# Edits to a helical minibinder against a peptidoglycan binding-like domain

This site posed a problem of mixed chemistry. Aliphatic and aromatic side chains lay among small polar residues and charges of both signs, so a binder had to cover the nonpolar surface while accommodating the polar groups around it. The target was a peptidoglycan binding-like domain-containing protein from Hyphomicrobiales, possibly just one domain of it, and the binder was a 70-residue minibinder.

Target sequence: MPSSPDAALKVLPGNSDKFLEIAKQVQLGLYSWGYYTGEIDGIVGPATRLAISSMQADWSLNVTGTITPEVLDALKIVAE

Starting binder sequence: LKGLSKESQKDVRILLRAMLRMFKGMEEGAADPKMSKKDRKKYKKRAEKAKKRAIKGLIRIIKRKKARDA

The two are predicted to dock like this:
């Protein structure tokens, strides 16, 4: 069934809903630290990606502009 | 969570738990013994602002959900 990490993420039907919940938590965390001012809607758009990049740079994380395990750990978000 | 649908209540509980975990992490960071007194004071100031912003952000989410669900 899964042939790649991306495919593995899609194997669990609840994971897309869980990803949305996690993305909202990331946006709230970025909002609290002053990196993000947009809507907390779980949509990882340009504003959210910029906020992630800024937080990553400030916190000496690998700058990807994406939600990574390191970003989640730094924000104390539990990825199921 | 008065005035919210069951779906909205679930969202708010998830976000509230995330906010409380963040606050706990900030308290642990402020207690780092390797941090100088000046660095600790600066960190505490930033963390205090972050806590206030997190609360305001969650309140805004709740108000928007109440308006939608009512």
């Amino acid at each position: 069934m899964p042939s790649s990490p991306d495919a593995a993420l899609k194997v669990l039907p609840g994971n897309s809903d869980k990803f949305l919940e996690i993305a909202k938590q990331v946006q709230l965390g970025l909002y609290s630290w002053g990196y993000y001012t947009g809507e907390i809607d779980g949509i990882v758009g340009p504003a959210t990606r910029l906020a992630i990049s800024s937080m990553q740079a400030d916190w000496s994380l690998n700058v990807t502009g994406t939600i990574t395990p390191e970003v989640l750990d730094a924000l104390k978000i539990v990825a199921e | 969570l008065k005035g919210l649908s069951k779906e909205s209540q679930k969202d708010v509980r998830i976000l509230l738990r995330a906010m409380l975990r963040m606050f706990k992490g900030m308290e642990e960071g402020a207690a780092d013994p390797k941090m100088s007194k000046k660095d600790r004071k600066k960190y505490k100031k930033r963390a205090e602002k972050a806590k206030k912003r997190a609360i305001k952000g969650l309140i805004r989410i709740i108000k928007r959900k109440k308006a939608r669900d009512a």

All structures and binding outcomes described here were predicted by computation, and none was measured.

At the start, the binder's first helix ran past target E21, K24, Q25 and L28 toward W33. Its second helix returned from target W33 past S32 and Y31 to the loop bearing E39 and I40. Each trial was made from, and compared with, the best design at that point, called the template. Edits always refer to the binder.

## Trial 1: G57L

Binder G57, in the second helix, only grazed target Y31. With leucine there, computed binding went up, and this design became the template. L57 rested against target Y31 and I40, probably filling a nonpolar space that glycine had left open, and leucine also suits a helix better. Elsewhere, binder L15 lost contact with target Q25, and binder K65 was no longer near the like charge of target K24.

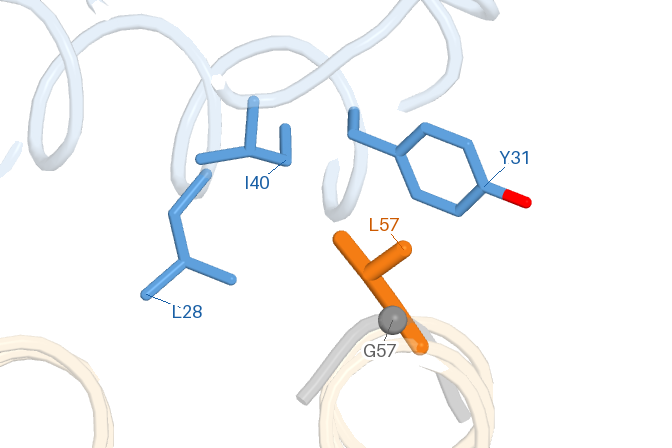
G57L with target L28, Y31 and I40, with the old residue in gray, the new side chain in orange and target residues in blue. These views use one predicted model apiece and draw its polar contacts as dashes; the text follows the consensus of the predictions, so the two can differ.

## Trial 2: M22L and M26I

In the binder's first helix, M22 lay against target S32 and M26 against target W33. Replacing them with leucine and isoleucine was predicted to be harmless but brought no gain, so the template stayed. Both new side chains met target W33, suggesting that one nonpolar arrangement had been traded for a comparable one.

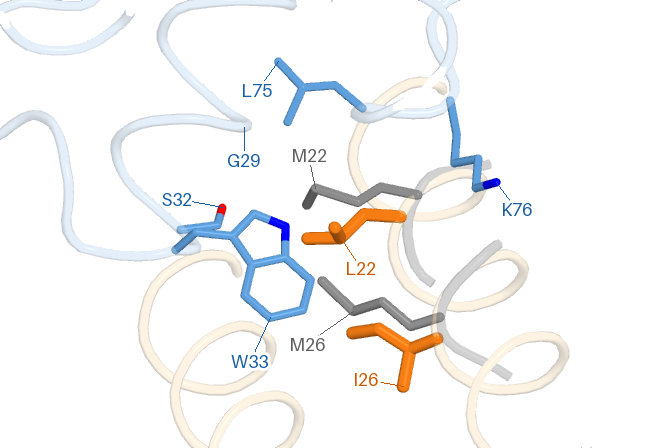
M22L and M26I with target G29, S32, W33, L75 and K76.

## Trial 3: A30L

Binder A30, late in the first helix, had no consistent contact with the target. The leucine variant ranked better and was carried forward. L30 made no lasting contact either, although binder L57 now reached target L28. The effect may have been indirect, through the way the helices settled together, but the contacts did not establish a cause.

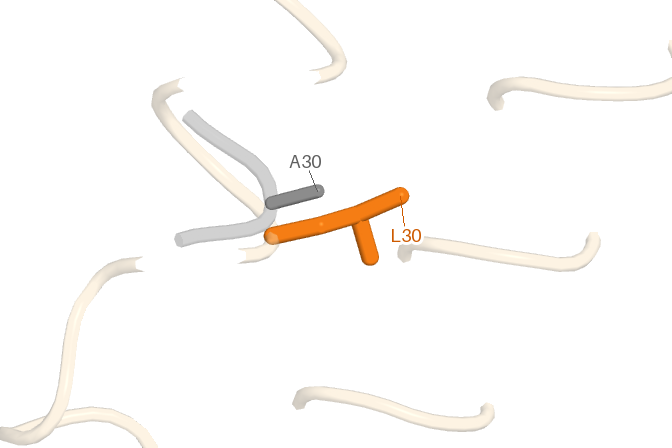
A30L, with no target residue near enough to be drawn.

## Trial 4: G25K

Lysine replaced binder G25, a first-helix residue that just brushed target K76. Predicted affinity decreased sharply, and the edit was dropped. The new side chain lay against target K76, so the likely costs were neighboring positive charges and extra bulk where the two chains passed close together.

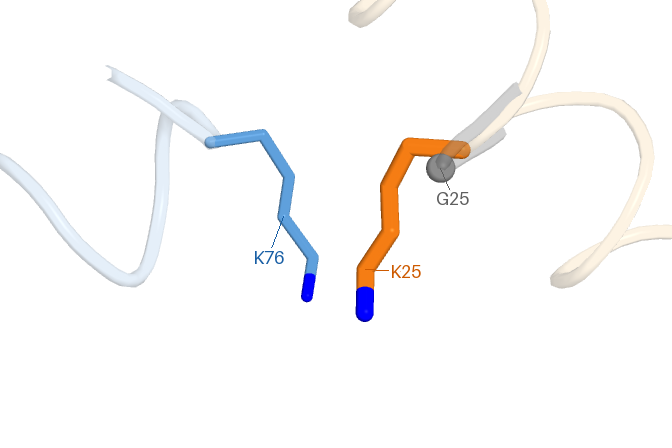
G25K beside target K76.

## Trial 5: R46K

Binder R46, in the second helix, leaned on target W33 and hydrogen-bonded to its backbone and to target Y35. Computed binding was essentially unchanged with lysine, and the template kept arginine. K46 lost those hydrogen bonds and only skimmed target W33. Perhaps they contributed little net energy, as often happens where water competes for the same groups.

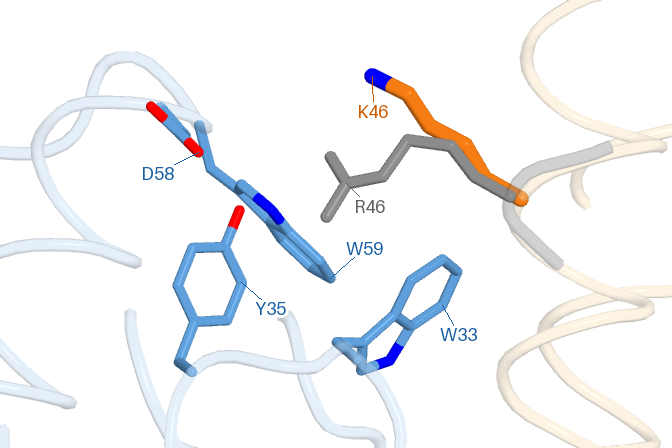
R46K with target W33, Y35, D58 and W59.

## Trial 6: R46K and L57G

Here lysine again replaced binder R46, the partner of target W33 and Y35, while glycine replaced binder L57, which covered target L28, Y31 and I40. The design ranked far worse and was set aside. Both new residues made only glancing contact, and binder R53 lost its hydrogen bond to the backbone of target Y31. Since R46K alone had been neutral, the loss probably came from stripping the leucine off that nonpolar patch.

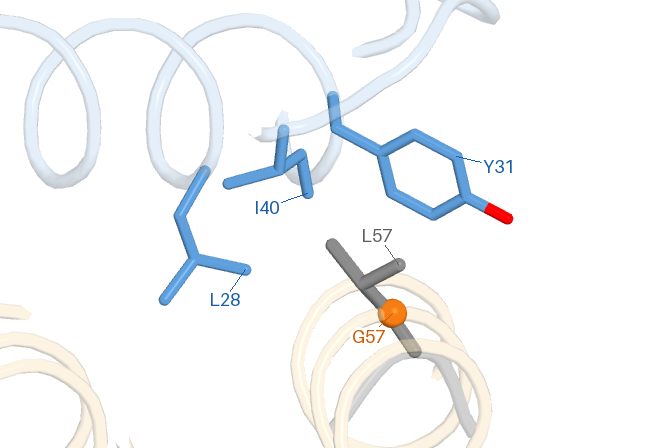
L57G with target L28, Y31 and I40.

## Trial 7: M26W and R53H

Binder M26 touched target W33, while binder R53 lay along target Y31 and S32 and hydrogen-bonded to the Y31 backbone. With tryptophan and histidine in their places, the design was predicted to bind more weakly and was not kept.

W26 contacted target S32, W33 and K76 and bonded to the backbone of target L75, while H53 bonded to the backbone of target S32. However, binder I14 and L15 lost their contacts with target Q25 and L28, respectively. The new interactions may have come at the cost of the first helix's seating, though neither edit could be blamed individually.

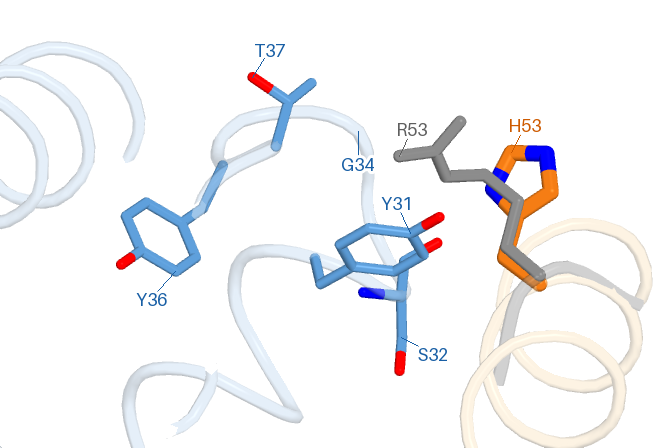
R53H with target Y31, S32, G34, Y36 and T37.

## Trial 8: M22F and E48K

Phenylalanine replaced binder M22, which sat against target S32, and lysine replaced binder E48, a second-helix residue with no regular target partner. Computed binding went down steeply, leaving the template as it was. F22 reached target L28, G29, L75 and I77, whereas K48 stayed out of the interface. A rigid ring may have fitted poorly despite its reach, or the charge reversal may have unsettled an already basic helix. The trial could not separate these possibilities.

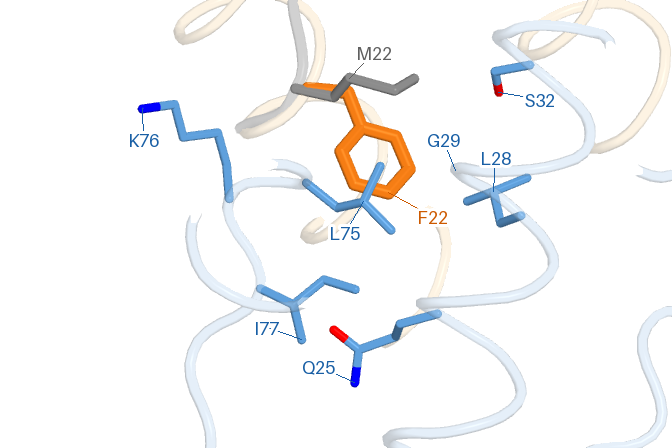
M22F with target Q25, L28, G29, S32, L75, K76 and I77.

## Trial 9: K10A

Binder K10, in the first helix, made marginal contact with target E21. Shortening it to alanine was predicted to be harmful, so lysine stayed. A10 had no persistent contact, and binder L57 lost touch with target L28. Opposite charges attract without close packing, so the lysine probably contributed more than its light contact suggested.

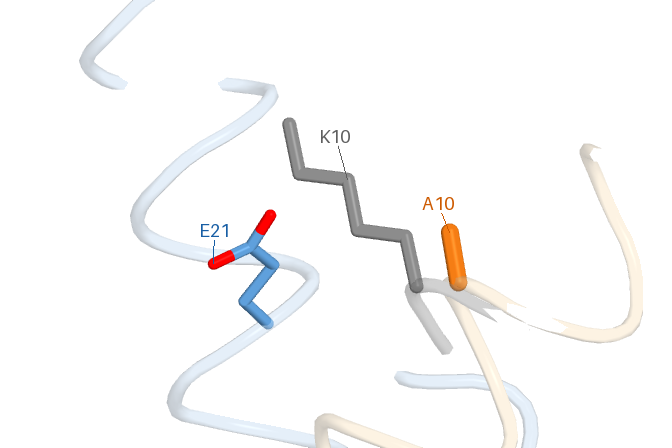
K10A beside target E21.

## Trial 10: K10I

The same binder lysine, at the fringe of target E21, was changed to isoleucine. This variant ranked worse than the template and was discarded. I10 found no stable partner on the target. Nonpolar bulk apparently could not stand in for the charge, and a beta-branched side chain is also less comfortable in a helix.

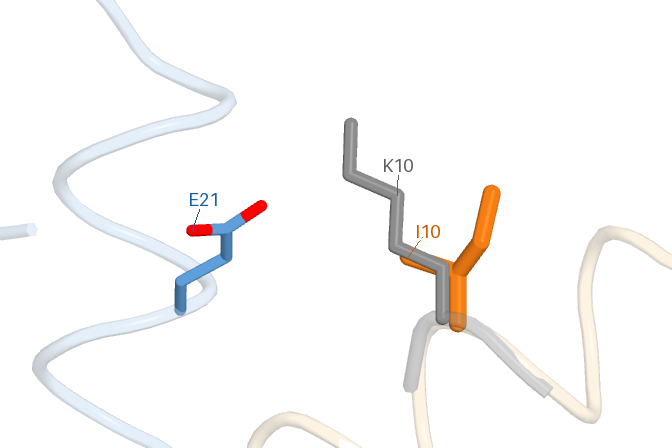
K10I beside target E21.

## Trial 11: A54L

Binder A54, in the second helix, lightly touched target S32. Predicted affinity decreased with leucine, and alanine was retained. L54 contacted target L28 and S32, while binder M22 shifted from target S32 to L28, G29 and I77. The leucine seemed to compete for space that the methionine already used, rearranging the interface without improving its fit.

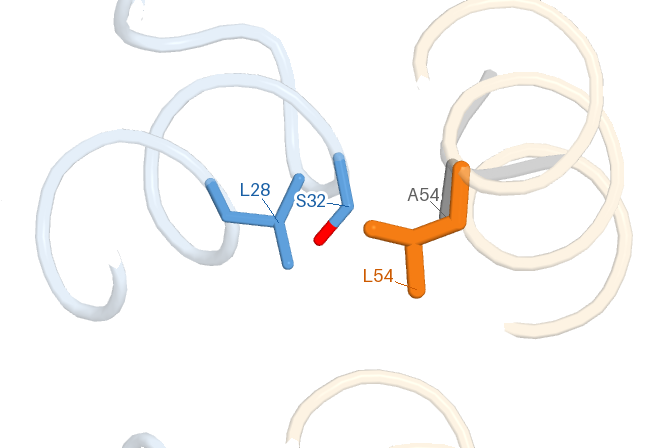
A54L with target L28 and S32.

## Trial 12: A50R

One helical turn away, binder A50 nestled against target S32 and W33. The arginine variant was predicted to bind much more weakly and was rejected. R50 touched the same residues, but binder I14, L15 and M22 lost their respective contacts with target Q25, L28 and S32. Although binder R21 gained a hydrogen bond to target Q25, a long charged side chain in a space suited to a methyl group had probably disturbed the wider fit.

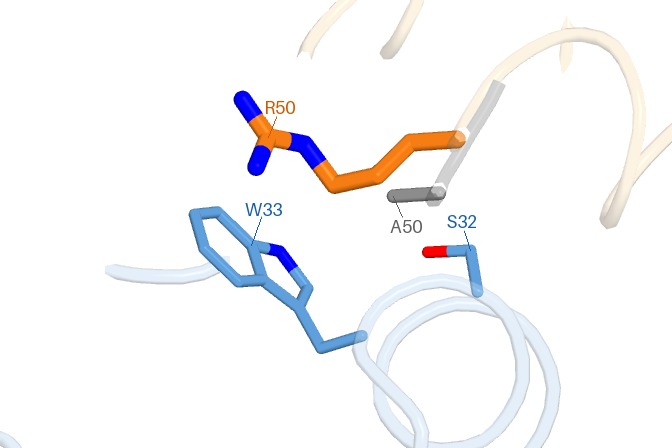
A50R with target S32 and W33.

## Trial 13: K10L

Leucine took the place of binder K10, the loose neighbor of target E21. Computed binding went down, and the template was unchanged. L10 made no sustained contact, and binder L57 slipped off target L28. Alanine and leucine both favor helices, so loss of the positive charge was the simplest explanation shared by all three substitutions.

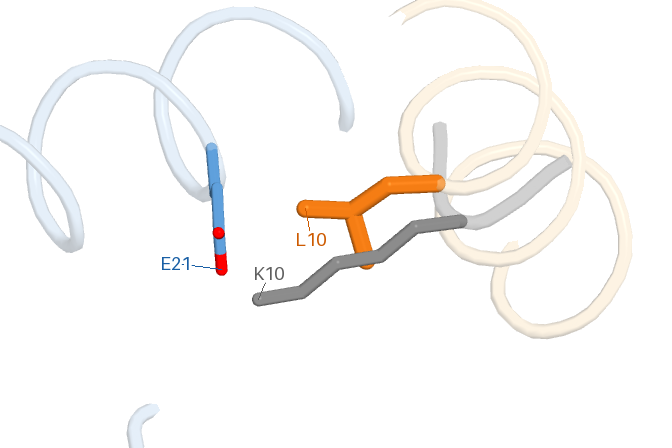
K10L beside target E21.

## Trial 14: M22L and G29T

Binder M22, resting on target S32, became leucine, and binder G29, which had no steady partner on the target, became threonine. Predicted affinity increased, and both edits entered the template. L22 now lay against target L75, while T29 remained outside the interface. The leucine contact may have helped, or replacing glycine may have steadied the first helix. Neither edit was tested alone, and M22L had brought no gain when paired with M26I on an earlier template.

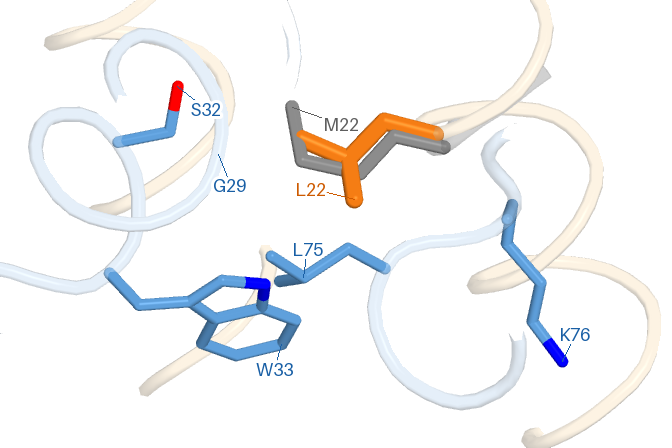
M22L with target G29, S32, W33, L75 and K76.

## Trial 15: D11L and A47W

Binder D11 formed a salt bridge with target K24, and binder A47 scarcely reached target W33. With leucine and tryptophan in their places, the design ranked far worse, and neither edit was kept. L11 still touched target K24 but could not pair with its charge, and W47 remained only in faint contact with target W33. The lost salt bridge was a plausible cause, though a cost from the tryptophan could not be excluded.

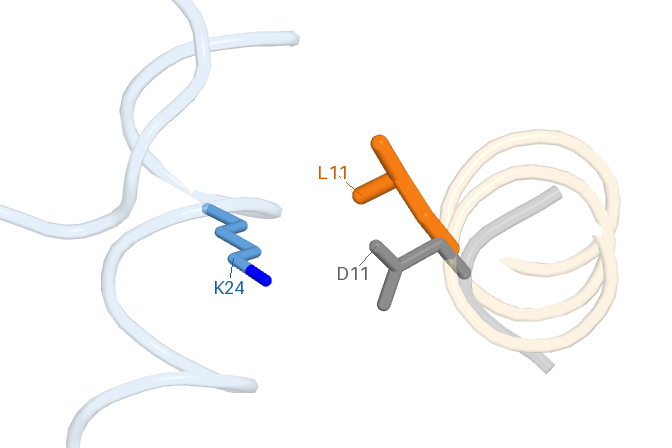
D11L beside target K24.

## Trial 16: D11Y

Binder D11, the salt-bridge partner of target K24, was changed on its own to tyrosine. The edit was predicted to be very harmful, and aspartate stayed. Y11 lay against target K24 and I40 and hydrogen-bonded to the I40 backbone, but binder L57 lost target L28 and binder I61 lost target I40. The ring probably cost both the charge pair and some of the second helix's packing.

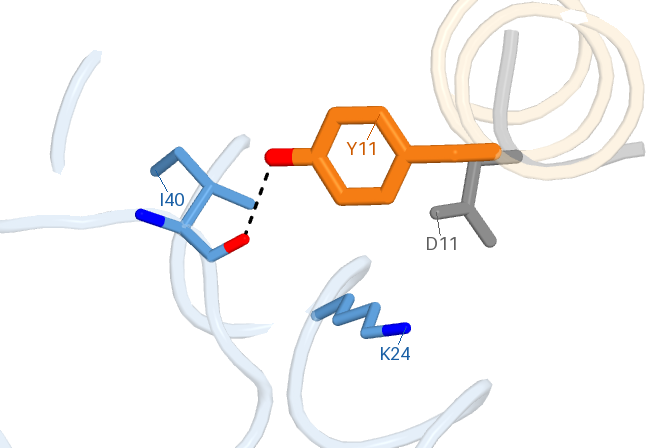
D11Y with target K24 and I40.

## Trial 17: P33K

Binder P33 sat in the loop between the helices, without a lasting target contact. The lysine variant ranked about the same, so the template kept proline. K33 did not engage the target either, consistent with a position that had little influence on the interface.

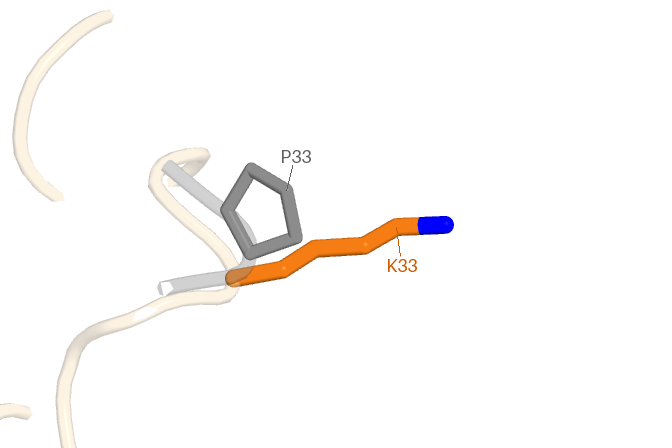
P33K, with no target residue near enough to be drawn.

## Trial 18: G25L and R53Q

Leucine replaced binder G25, which grazed target K76, and glutamine replaced binder R53, which contacted target Y31 and S32 and bonded to the Y31 backbone. Computed binding went down by a large margin, and the pair was dropped. L25 pressed against target K76, while Q53 kept only the contact with target S32. Crowding at binder position 25 would also fit the G25K result, but the lost arginine interactions could have mattered as well.

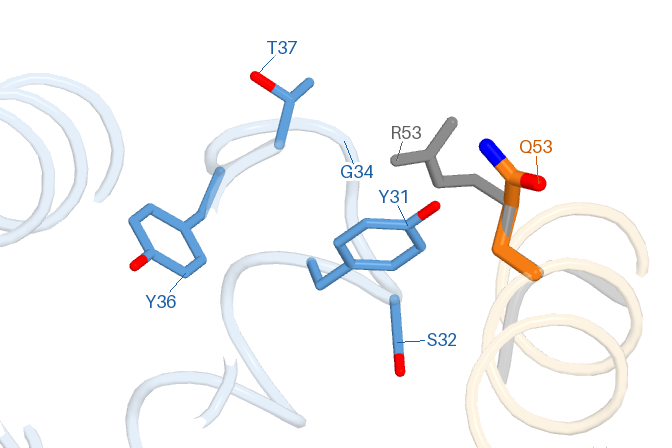
R53Q with target Y31, S32, G34, Y36 and T37.

## Trial 19: A54G

Binder A54, in slight contact with target S32, was trimmed to glycine. Predicted affinity hardly changed, and the template kept alanine. G54 still brushed target S32. Taken with A54L, this suggested that the methyl group mattered less than keeping the position small.

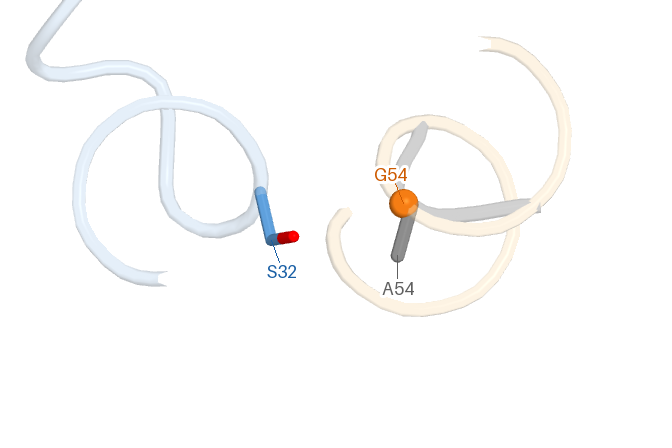
A54G beside target S32.

## The design with G57L, A30L, M22L and G29T

The best design in the series was the template from trial 14, which carried these four edits and ranked far better than the start.

Final binder sequence: LKGLSKESQKDVRILLRAMLRLFKGMEETLADPKMSKKDRKKYKKRAEKAKKRAIKLLIRIIKRKKARDA

Its interface was predicted with confidence. In that model, binder K10 formed a salt bridge with target E21, supporting the electrostatic reading of the edits at that position.

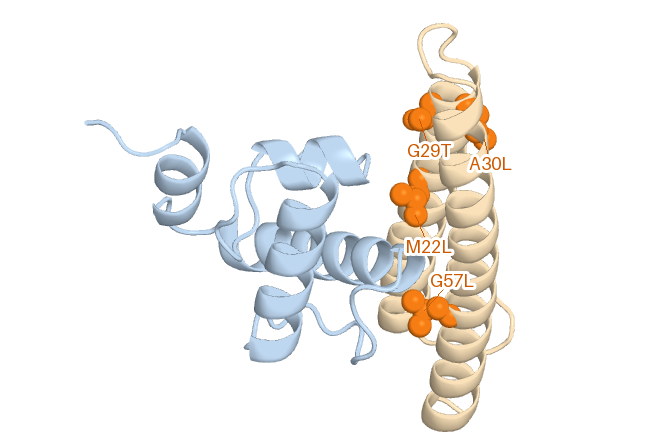
The final complex, with the target in pale blue, the binder in pale orange and the side chains that differ from the start as orange spheres.

## What this target wants from a binder

The predictions favored a leucine at binder position 57 to cover target L28, Y31 and I40, with binder L15 and I61 sharing that patch. Binder I14 and A18 lay over target Q25, binder L22 met target L75, and binder M26, Y43, R46 and A50 surrounded target W33. Away from the interface, leucine was preferred to alanine at binder position 30, for reasons the contacts left unclear.

Around this packing, the predictions favored complementary charges, with binder K10 facing target E21 and binder D11 facing target K24. Binder R64 paired with target E39 and binder R60 hydrogen-bonded to target Y31, though neither was varied. Binder R53 looked worth keeping for its bond to the target backbone, but it was only changed alongside other edits. Binder R46 tolerated lysine.

Where the chains came close, the predictions favored small residues: glycine at binder position 25, alanine at 50, and alanine or glycine at 54. They argued against adding bulk at those positions, placing a lysine against target K76, or removing the charges at binder positions 10 and 11. Larger side chains often gained contacts while computed binding went down, so a new contact was best judged together with what it displaced.